Recognition of TusA by a designed nanobody

The starting design is a 117-residue nanobody that sits against a largely helical surface of the sulfurtransferase TusA from Hyphomicrobiales. All structures and binding effects described here come from computation, not measurement.

Target sequence: MSSHRLDLSGLKCPLPVLRTRKALKSMQPGDSIEVVCTDPLAAIDLPHLIGETGDRIEVVKRDMGGIIFLIEKLG

Starting nanobody: QWQLVESGGGLVQAGGSLRLSCTASGFTESPDLMGWYRQTAGNEREWVAFIWETGSTRYADSVKGRFTISRDNAKNTVYLQMNSLKPEDTAVYYCAAGSDDVDELSWGQGTPVTVSS

Backbone model:
Amino acid sequence: MSSHRLDLSGLKCPLPVLRTRKALKSMQPGDSIEVVCTDPLAAIDLPHLIGETGDRIEVVKRDMGGIIFLIEKLG
Amino acid sequence: QWQLVESGGGLVQAGGSLRLSCTASGFTESPDLMGWYRQTAGNEREWVAFIWETGSTRYADSVKGRFTISRDNAKNTVYLQMNSLKPEDTAVYYCAAGSDDVDELSWGQGTPVTVSS
């Protein structure tokens, strides 16, 4: 199992979702990735993307400067 | 980068409809994501909608229920059906395309839409 980090700070819709999708393609089941975003639309777009891939997503931090997701690849 | 050509803009009365089209060319592979943005003078481009190659869609709250995005992957074409148009929908509408293996979006030249009261 591997842990990865993807810093998408400063990127705006749709770039955060495109980059996250790319990162997931190189991951194996059991791998996790921490994704850092500053675009408020990512709070909607990333859960929507991950809901369609069937992987696990959770918010691990949210503040005025951004949001951090933890995504675990399941399939 | 894809070359994007928009069409379908014009002048329409409030309550009316327009259908925008945008065709992507220049690569053999189709874009993973296509979308529409709009811009008024002096403002940043505003996201309107996007659609994945799988058909999955997302809309800005300001257009939900009025606009429908669709695509034809065989033609590399994205459409925006705009119904119940309002004067505040007046903008230049830009097509955008992207893939997860490129760093930047490709953009069209824009098609003006004017909604008169």
């Amino acid at each position: 199992m591997s842990s990865h980090r993807l810093d998408l700070s400063g990127l705006k819709c749709p770039l955060p979702v495109l980059r996250t999708r790319k990162a997931l393609k190189s991951m194996q089941p059991g791998d996790s990735i921490e994704v850092v975003c500053t675009d408020p639309l990512a709070a909607i777009d990333l859960p929507h993307l991950i809901g369609e891939t069937g992987d696990r997503i959770e918010v691990v931090k949210r503040d005025m400067g951004g949001i951090i997701f933890l995504i675990e690849k399941l399939g | 980068q894809w070359q994007l050509v928009e069409s379908g803009g014009g002048l329409v009365q409030a309550g009316g409809s327009l259908r925008l089209s945008c065709t992507a060319s220049g690569f053999t592979e189709s874009p993973d994501l296509m979308g529409w943005y709009r811009q008024t003078a002096g403002n940043e481009r505003e996201w309107v909608a996007f659609i994945w190659e799988t058909g999955s869609t997302r809309y800005a709250d300001s257009v939900k229920g009025r606009f429908t995005i669709s695509r034809d992957n065989a033609k590399n074409t994205v459409y925006l059906q705009m119904n119940s148009l309002k004067p505040e929908d007046t903008a230049v509408y830009y097509c955008a395309a992207g893939s997860d293996d490129v760093d930047e979006l490709s953009w069209g030249q824009g098609t003006p839409v004017t909604v008169s009261s």

Numbering is sequential along each chain and follows no antibody scheme. The nanobody's L33, W47, F50, W52 and L105 cover a nonpolar patch formed by target C13, P14, L15, V17, L18 and L41. Around it, binder D32 and E53 pair with target R21, D100 with target K25, E44 with target K12, and R58 with target D45. Each candidate is made from the working design, the best so far, and compared with it.

Candidate 1. F50W/D100E enlarges a CDR2 ring that rests on target C13, P14 and D45, and lengthens a CDR3 acid that touches target K22 and pairs with K25. In the prediction, this neither helps nor hurts binding, and the starting design stays. W50 adds target V17 and E100 adds a salt bridge to target R21, but binder D32 loses its own bridge to R21 and W47 leaves target L41. The gains and losses may cancel.

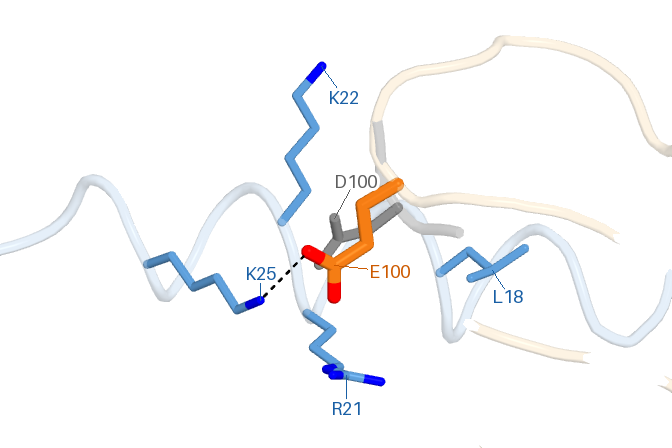
D100E beside target L18, R21, K22 and K25, with the old side chain gray, the new one orange and target residues blue. The close-ups each come from a single predicted structure, whose polar contacts are dashed; only those that persist from model to model count as bonds in the text.

Candidate 2. The binder is changed by E53D/D100E, shortening the acid paired with target R21 and lengthening the one paired with target K25. Predicted binding is enhanced, and both mutations are kept. D53 still pairs with R21, while E100 bridges R21 and K25 and lies against target L18. This wider reach may outweigh a lost backbone hydrogen bond between binder D103 and target R19, though neither mutation can be credited alone.

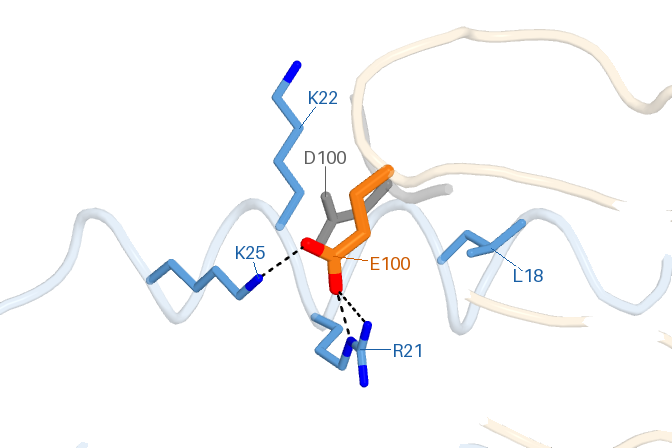
D100E with target L18, R21, K22 and K25.

Candidate 3. W52L replaces a CDR2 indole lying across target V17, L18 and R21 with a smaller, branched side chain. The variant's modelled grip is tighter than before, and it becomes the working design. L52 touches only V17, so the contacts do not explain the gain. Leucine may simply fit the available space more easily.

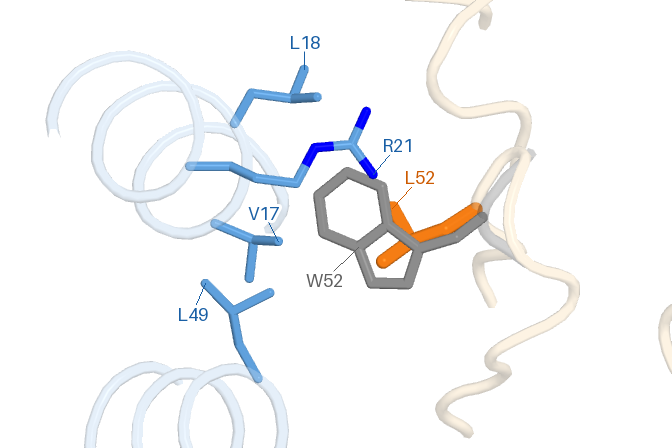
W52L near target V17, L18, R21 and L49.

Candidate 4. D53F puts a phenyl ring in place of the CDR2 carboxylate paired with target R21. Against the working design, the predicted outcome is a large loss, and the mutation is dropped. The nanobody can no longer be placed reliably on the target. A likely cause is that the bulky, neutral ring cannot balance the arginine's charge.

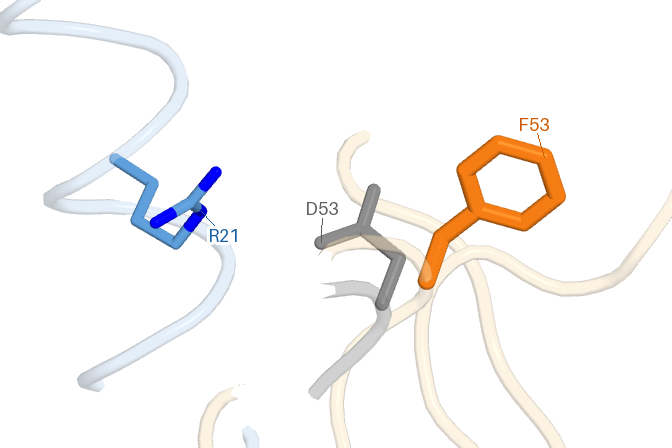
D53F with target R21.

Candidate 5. D32W exchanges the CDR1 acid that also pairs with target R21 for tryptophan. Computed binding is far weaker, and D32 stays. No dependable bound structure emerges, so the lost charge and the added bulk both remain possible causes.

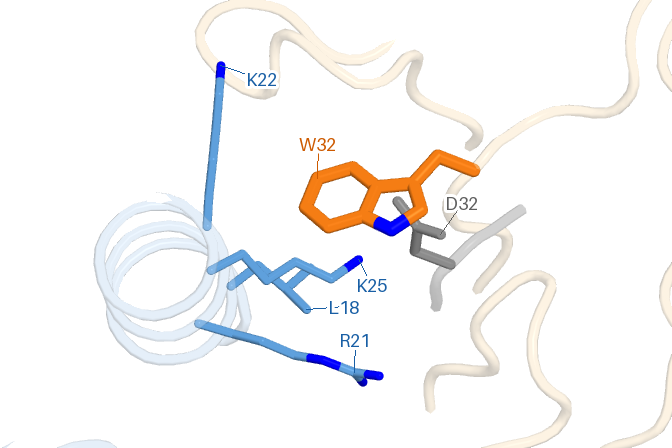
D32W beside target L18, R21, K22 and K25.

Candidate 6. Binding is evaluated for F50R/R58Y, which alters the ring on target C13, P14 and D45, and the arginine that pairs with D45 and lies along target I44 and H48. The pair hurts predicted binding and is set aside. R50 takes over the salt bridge and Y58 covers I44, D45 and H48, but position 50 leaves C13 and binder L105 leaves P14. Trading the places of ring and charge seems to leave the nonpolar patch less well covered.

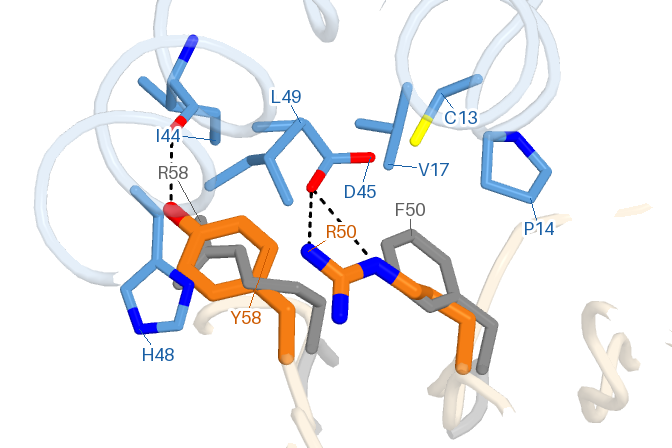
F50R/R58Y among target C13, P14, V17, I44, D45, H48 and L49.

Candidate 7. The binder is changed by F50W alone, enlarging the ring that meets target C13, P14 and D45. An enhancement of computed binding follows, and W50 is carried forward. The indole lies on P14, V17 and D45, and binder S56 gains a hydrogen bond to target H48. This mutation was part of a neutral pair in candidate 1, so its value may depend on its neighbours, perhaps on room freed by W52L.

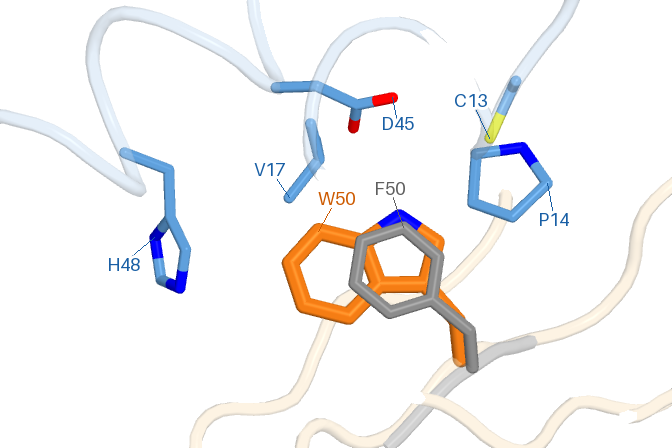
F50W with target C13, P14, V17, D45 and H48.

Candidate 8. E29I/T57S alters a CDR1 acid with no lasting target contact and a CDR2 threonine that has a backbone hydrogen bond with target H48. This variant is predicted to hold the target more tightly, and both mutations join the working design. I29 also lacks a lasting contact and S57 keeps the same bond, leaving the gain unexplained.

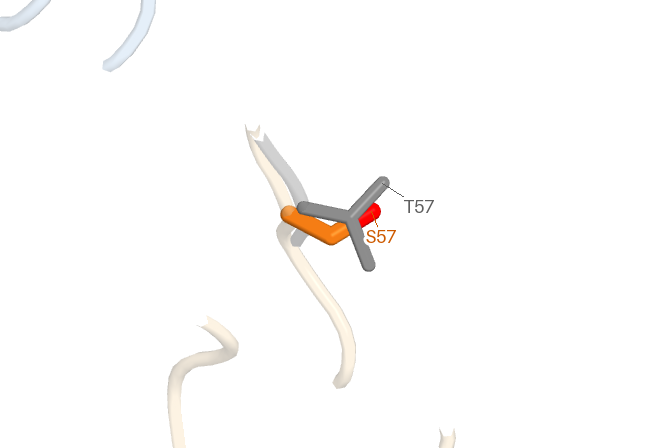
T57S, with no target residue near enough to be drawn.

Candidate 9. G98Y adds a large ring at a CDR3 glycine that only grazes target L18. Relative to the working design, the computed result is a heavy loss, and glycine stays. Y98 settles on target L15 and L18, but binder W50 loses its hydrogen bond to target D45 and its packing against D45 and H48. Accommodating the tyrosine probably shifts the binder away from more valuable contacts.

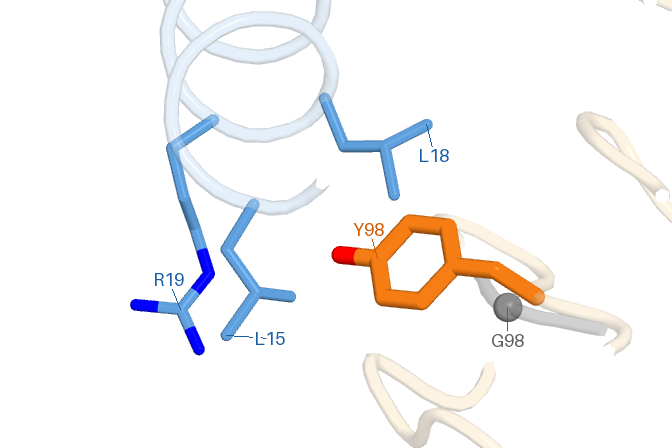
G98Y beside target L15, L18 and R19.

Candidate 10. L52G removes the side chain that now rests on target V17 and R21. The calculation gives much weaker binding, and leucine is retained. There is no trustworthy bound arrangement to inspect. Although leucine improves on tryptophan, glycine presumably leaves a cavity or makes CDR2 too flexible.

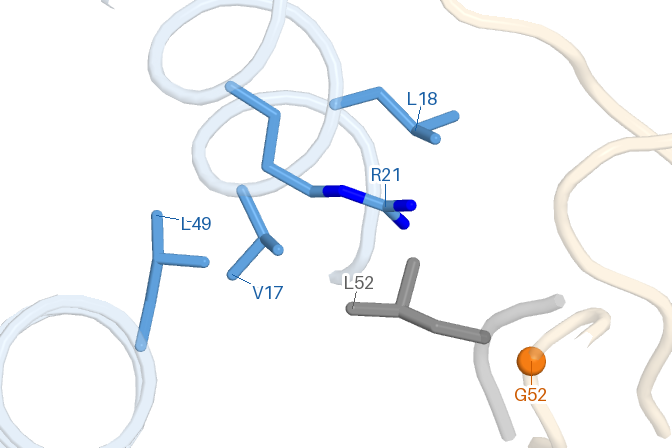
L52G near target V17, L18, R21 and L49.

Candidate 11. R58E/E100R reverses two charges, one paired with target D45 and the other with target R21 and K25. This badly hurts predicted binding, and neither mutation is kept. The complex cannot be modelled with confidence. Each new residue would face target charges of its own sign, so repulsion is likely, although the two effects cannot be separated.

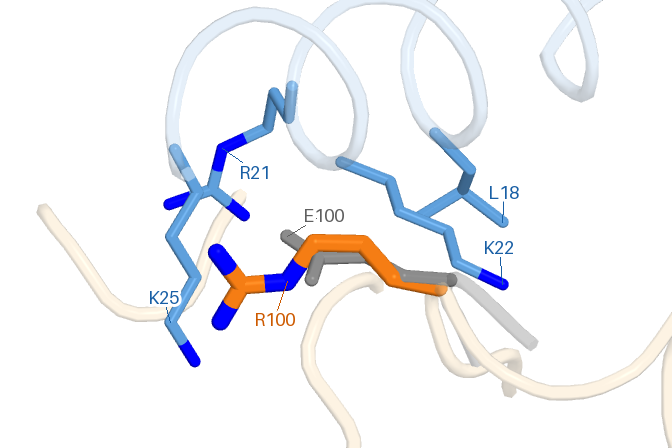
E100R with target L18, R21, K22 and K25.

Candidate 12. The binder is changed by G98P, which constrains the backbone at the glycine brushing target L18. Modelled binding is severely impaired, and the candidate is discarded. P98 meets L18, but binder D32 loses its bridge to target R21, L52 leaves target V17, and E100 leaves L18. As with tyrosine, a local contact comes with losses elsewhere, suggesting that the loop needs glycine's small size or backbone freedom.

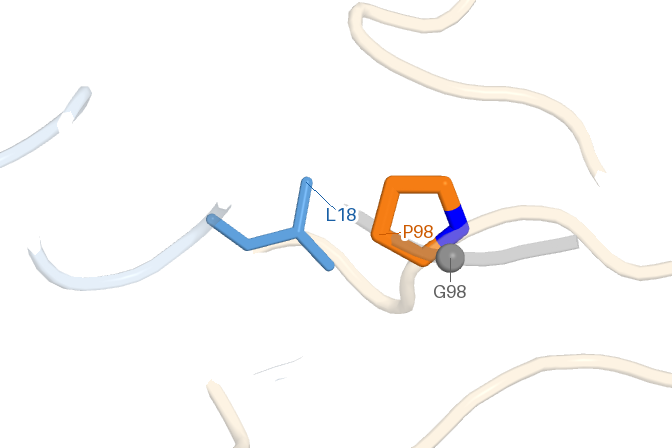
G98P beside target L18.

Candidate 13. L52M/L105Y replaces two leucines, the first on target V17 and R21 and the second on target P14 and L15. The variant's expected grip is far looser, and both leucines stay. M52 keeps only R21 and Y105 only P14, while binder W50 and S57 lose their hydrogen bonds to target D45 and H48, respectively. Leucine's compact shape may matter at either site or at both.

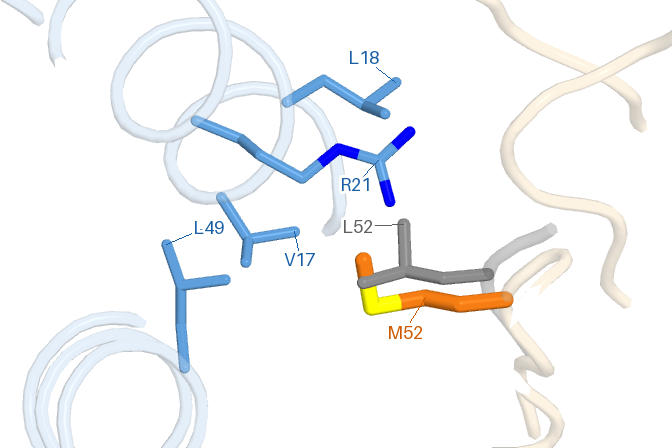
L52M near target V17, L18, R21 and L49.

Candidate 14. D101Q turns a CDR3 acid paired with target K22 into a neutral amide. Compared with the working design, the predicted outcome is a wash, so D101 remains. Q101 finds no regular partner on the target, and binder D103 leaves target L11. The K22 bridge appears to add little, as is common when water competes for an ion pair.

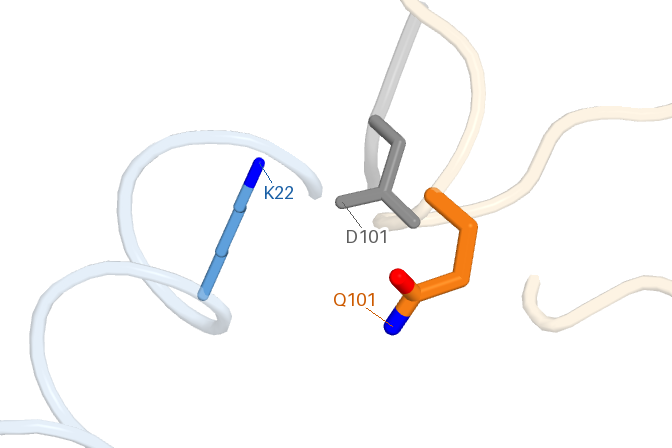
D101Q with target K22.

Candidate 15. D53I/T54S changes the CDR2 acid paired with target R21 and the adjacent threonine, which only skims that arginine. Much weaker binding is computed, and the pair is rejected. I53 hardly reaches R21, S54 has no persistent contact, and binder D103 leaves target L11. The lost salt bridge is the likeliest cause, in line with D53F, though T54S may contribute.

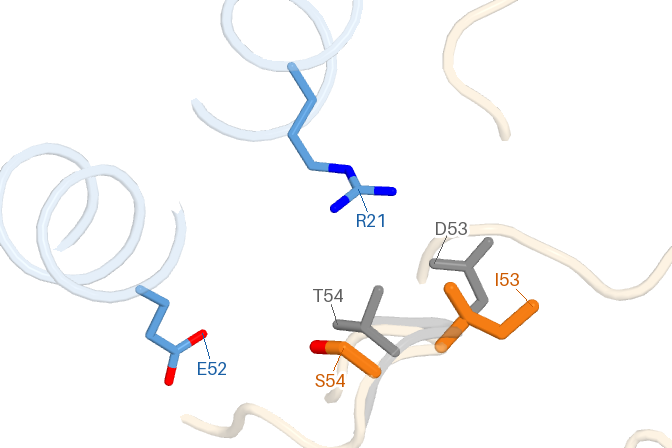
D53I/T54S with target R21 and E52.

Candidate 16. Binding is evaluated for L52W/S56N, which restores tryptophan over target V17 and R21 and replaces a serine hydrogen-bonded to target E52. The change greatly hurts modelled binding and is not adopted. No reliable placement of the binder results. Tryptophans at both 50 and 52 may crowd each other, but candidate 1 tolerates that pairing, so S56N or the intervening mutations may matter too.

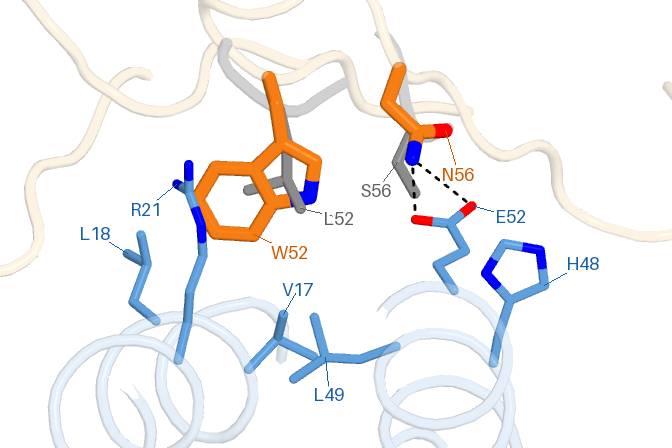
L52W/S56N among target V17, L18, R21, H48, L49 and E52.

Candidate 17. The binder is changed by W50N/E104M, replacing the indole that spans target P14, V17, D45 and H48 and an acid in glancing contact with target L15. A large impairment of binding is predicted, and the working design stands. N50 only brushes target C13 and P14, and M104 still scarcely meets L15. Binder S57 also loses its bond to H48, and L105 leaves L15. Removal of the broad ring is the more plausible cause, though it is not tested alone.

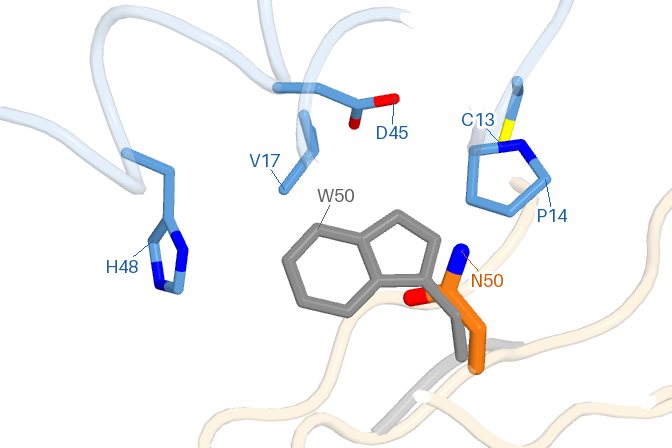
W50N with target C13, P14, V17, D45 and H48.

The best design overall is candidate 8, which carries E29I/F50W/W52L/E53D/T57S/D100E. It is predicted to bind far better than the starting design, and its interface is modelled with moderate confidence.

Final nanobody: QWQLVESGGGLVQAGGSLRLSCTASGFTISPDLMGWYRQTAGNEREWVAWILDTGSSRYADSVKGRFTISRDNAKNTVYLQMNSLKPEDTAVYYCAAGSEDVDELSWGQGTPVTVSS

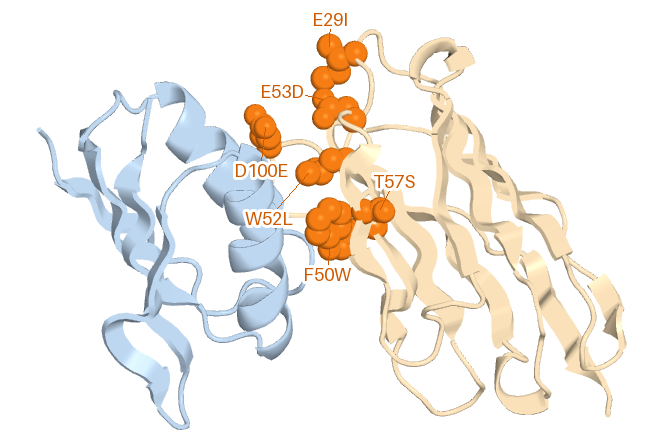
The final complex, with the target pale blue, the binder pale orange and the side chains that differ from the start as orange spheres.

Against TusA, the predictions favor a closely fitted nonpolar centre over target P14, L15, V17 and L18. On the binder, this means a broad aromatic ring at 50, preferably tryptophan, which can also hydrogen-bond to target D45, and a medium-sized leucine at 52. Binder L33, W47 and L105 complete the packing, while Y37, S56 and S57 supply hydrogen bonds.

Around that centre, the predictions favor complementary charge: acids at binder 32, 53 and 100 facing target R21 and K25, and arginine at binder 58 facing target D45. The acid at binder 101 appears dispensable, whereas glycine is preferred at 98. The changes to avoid, by these predictions, are hydrophobic replacements for the acids around target R21, reversed charges, very small residues at binder 50 or 52, and side chains that gain a local contact while disturbing the rest of the interface.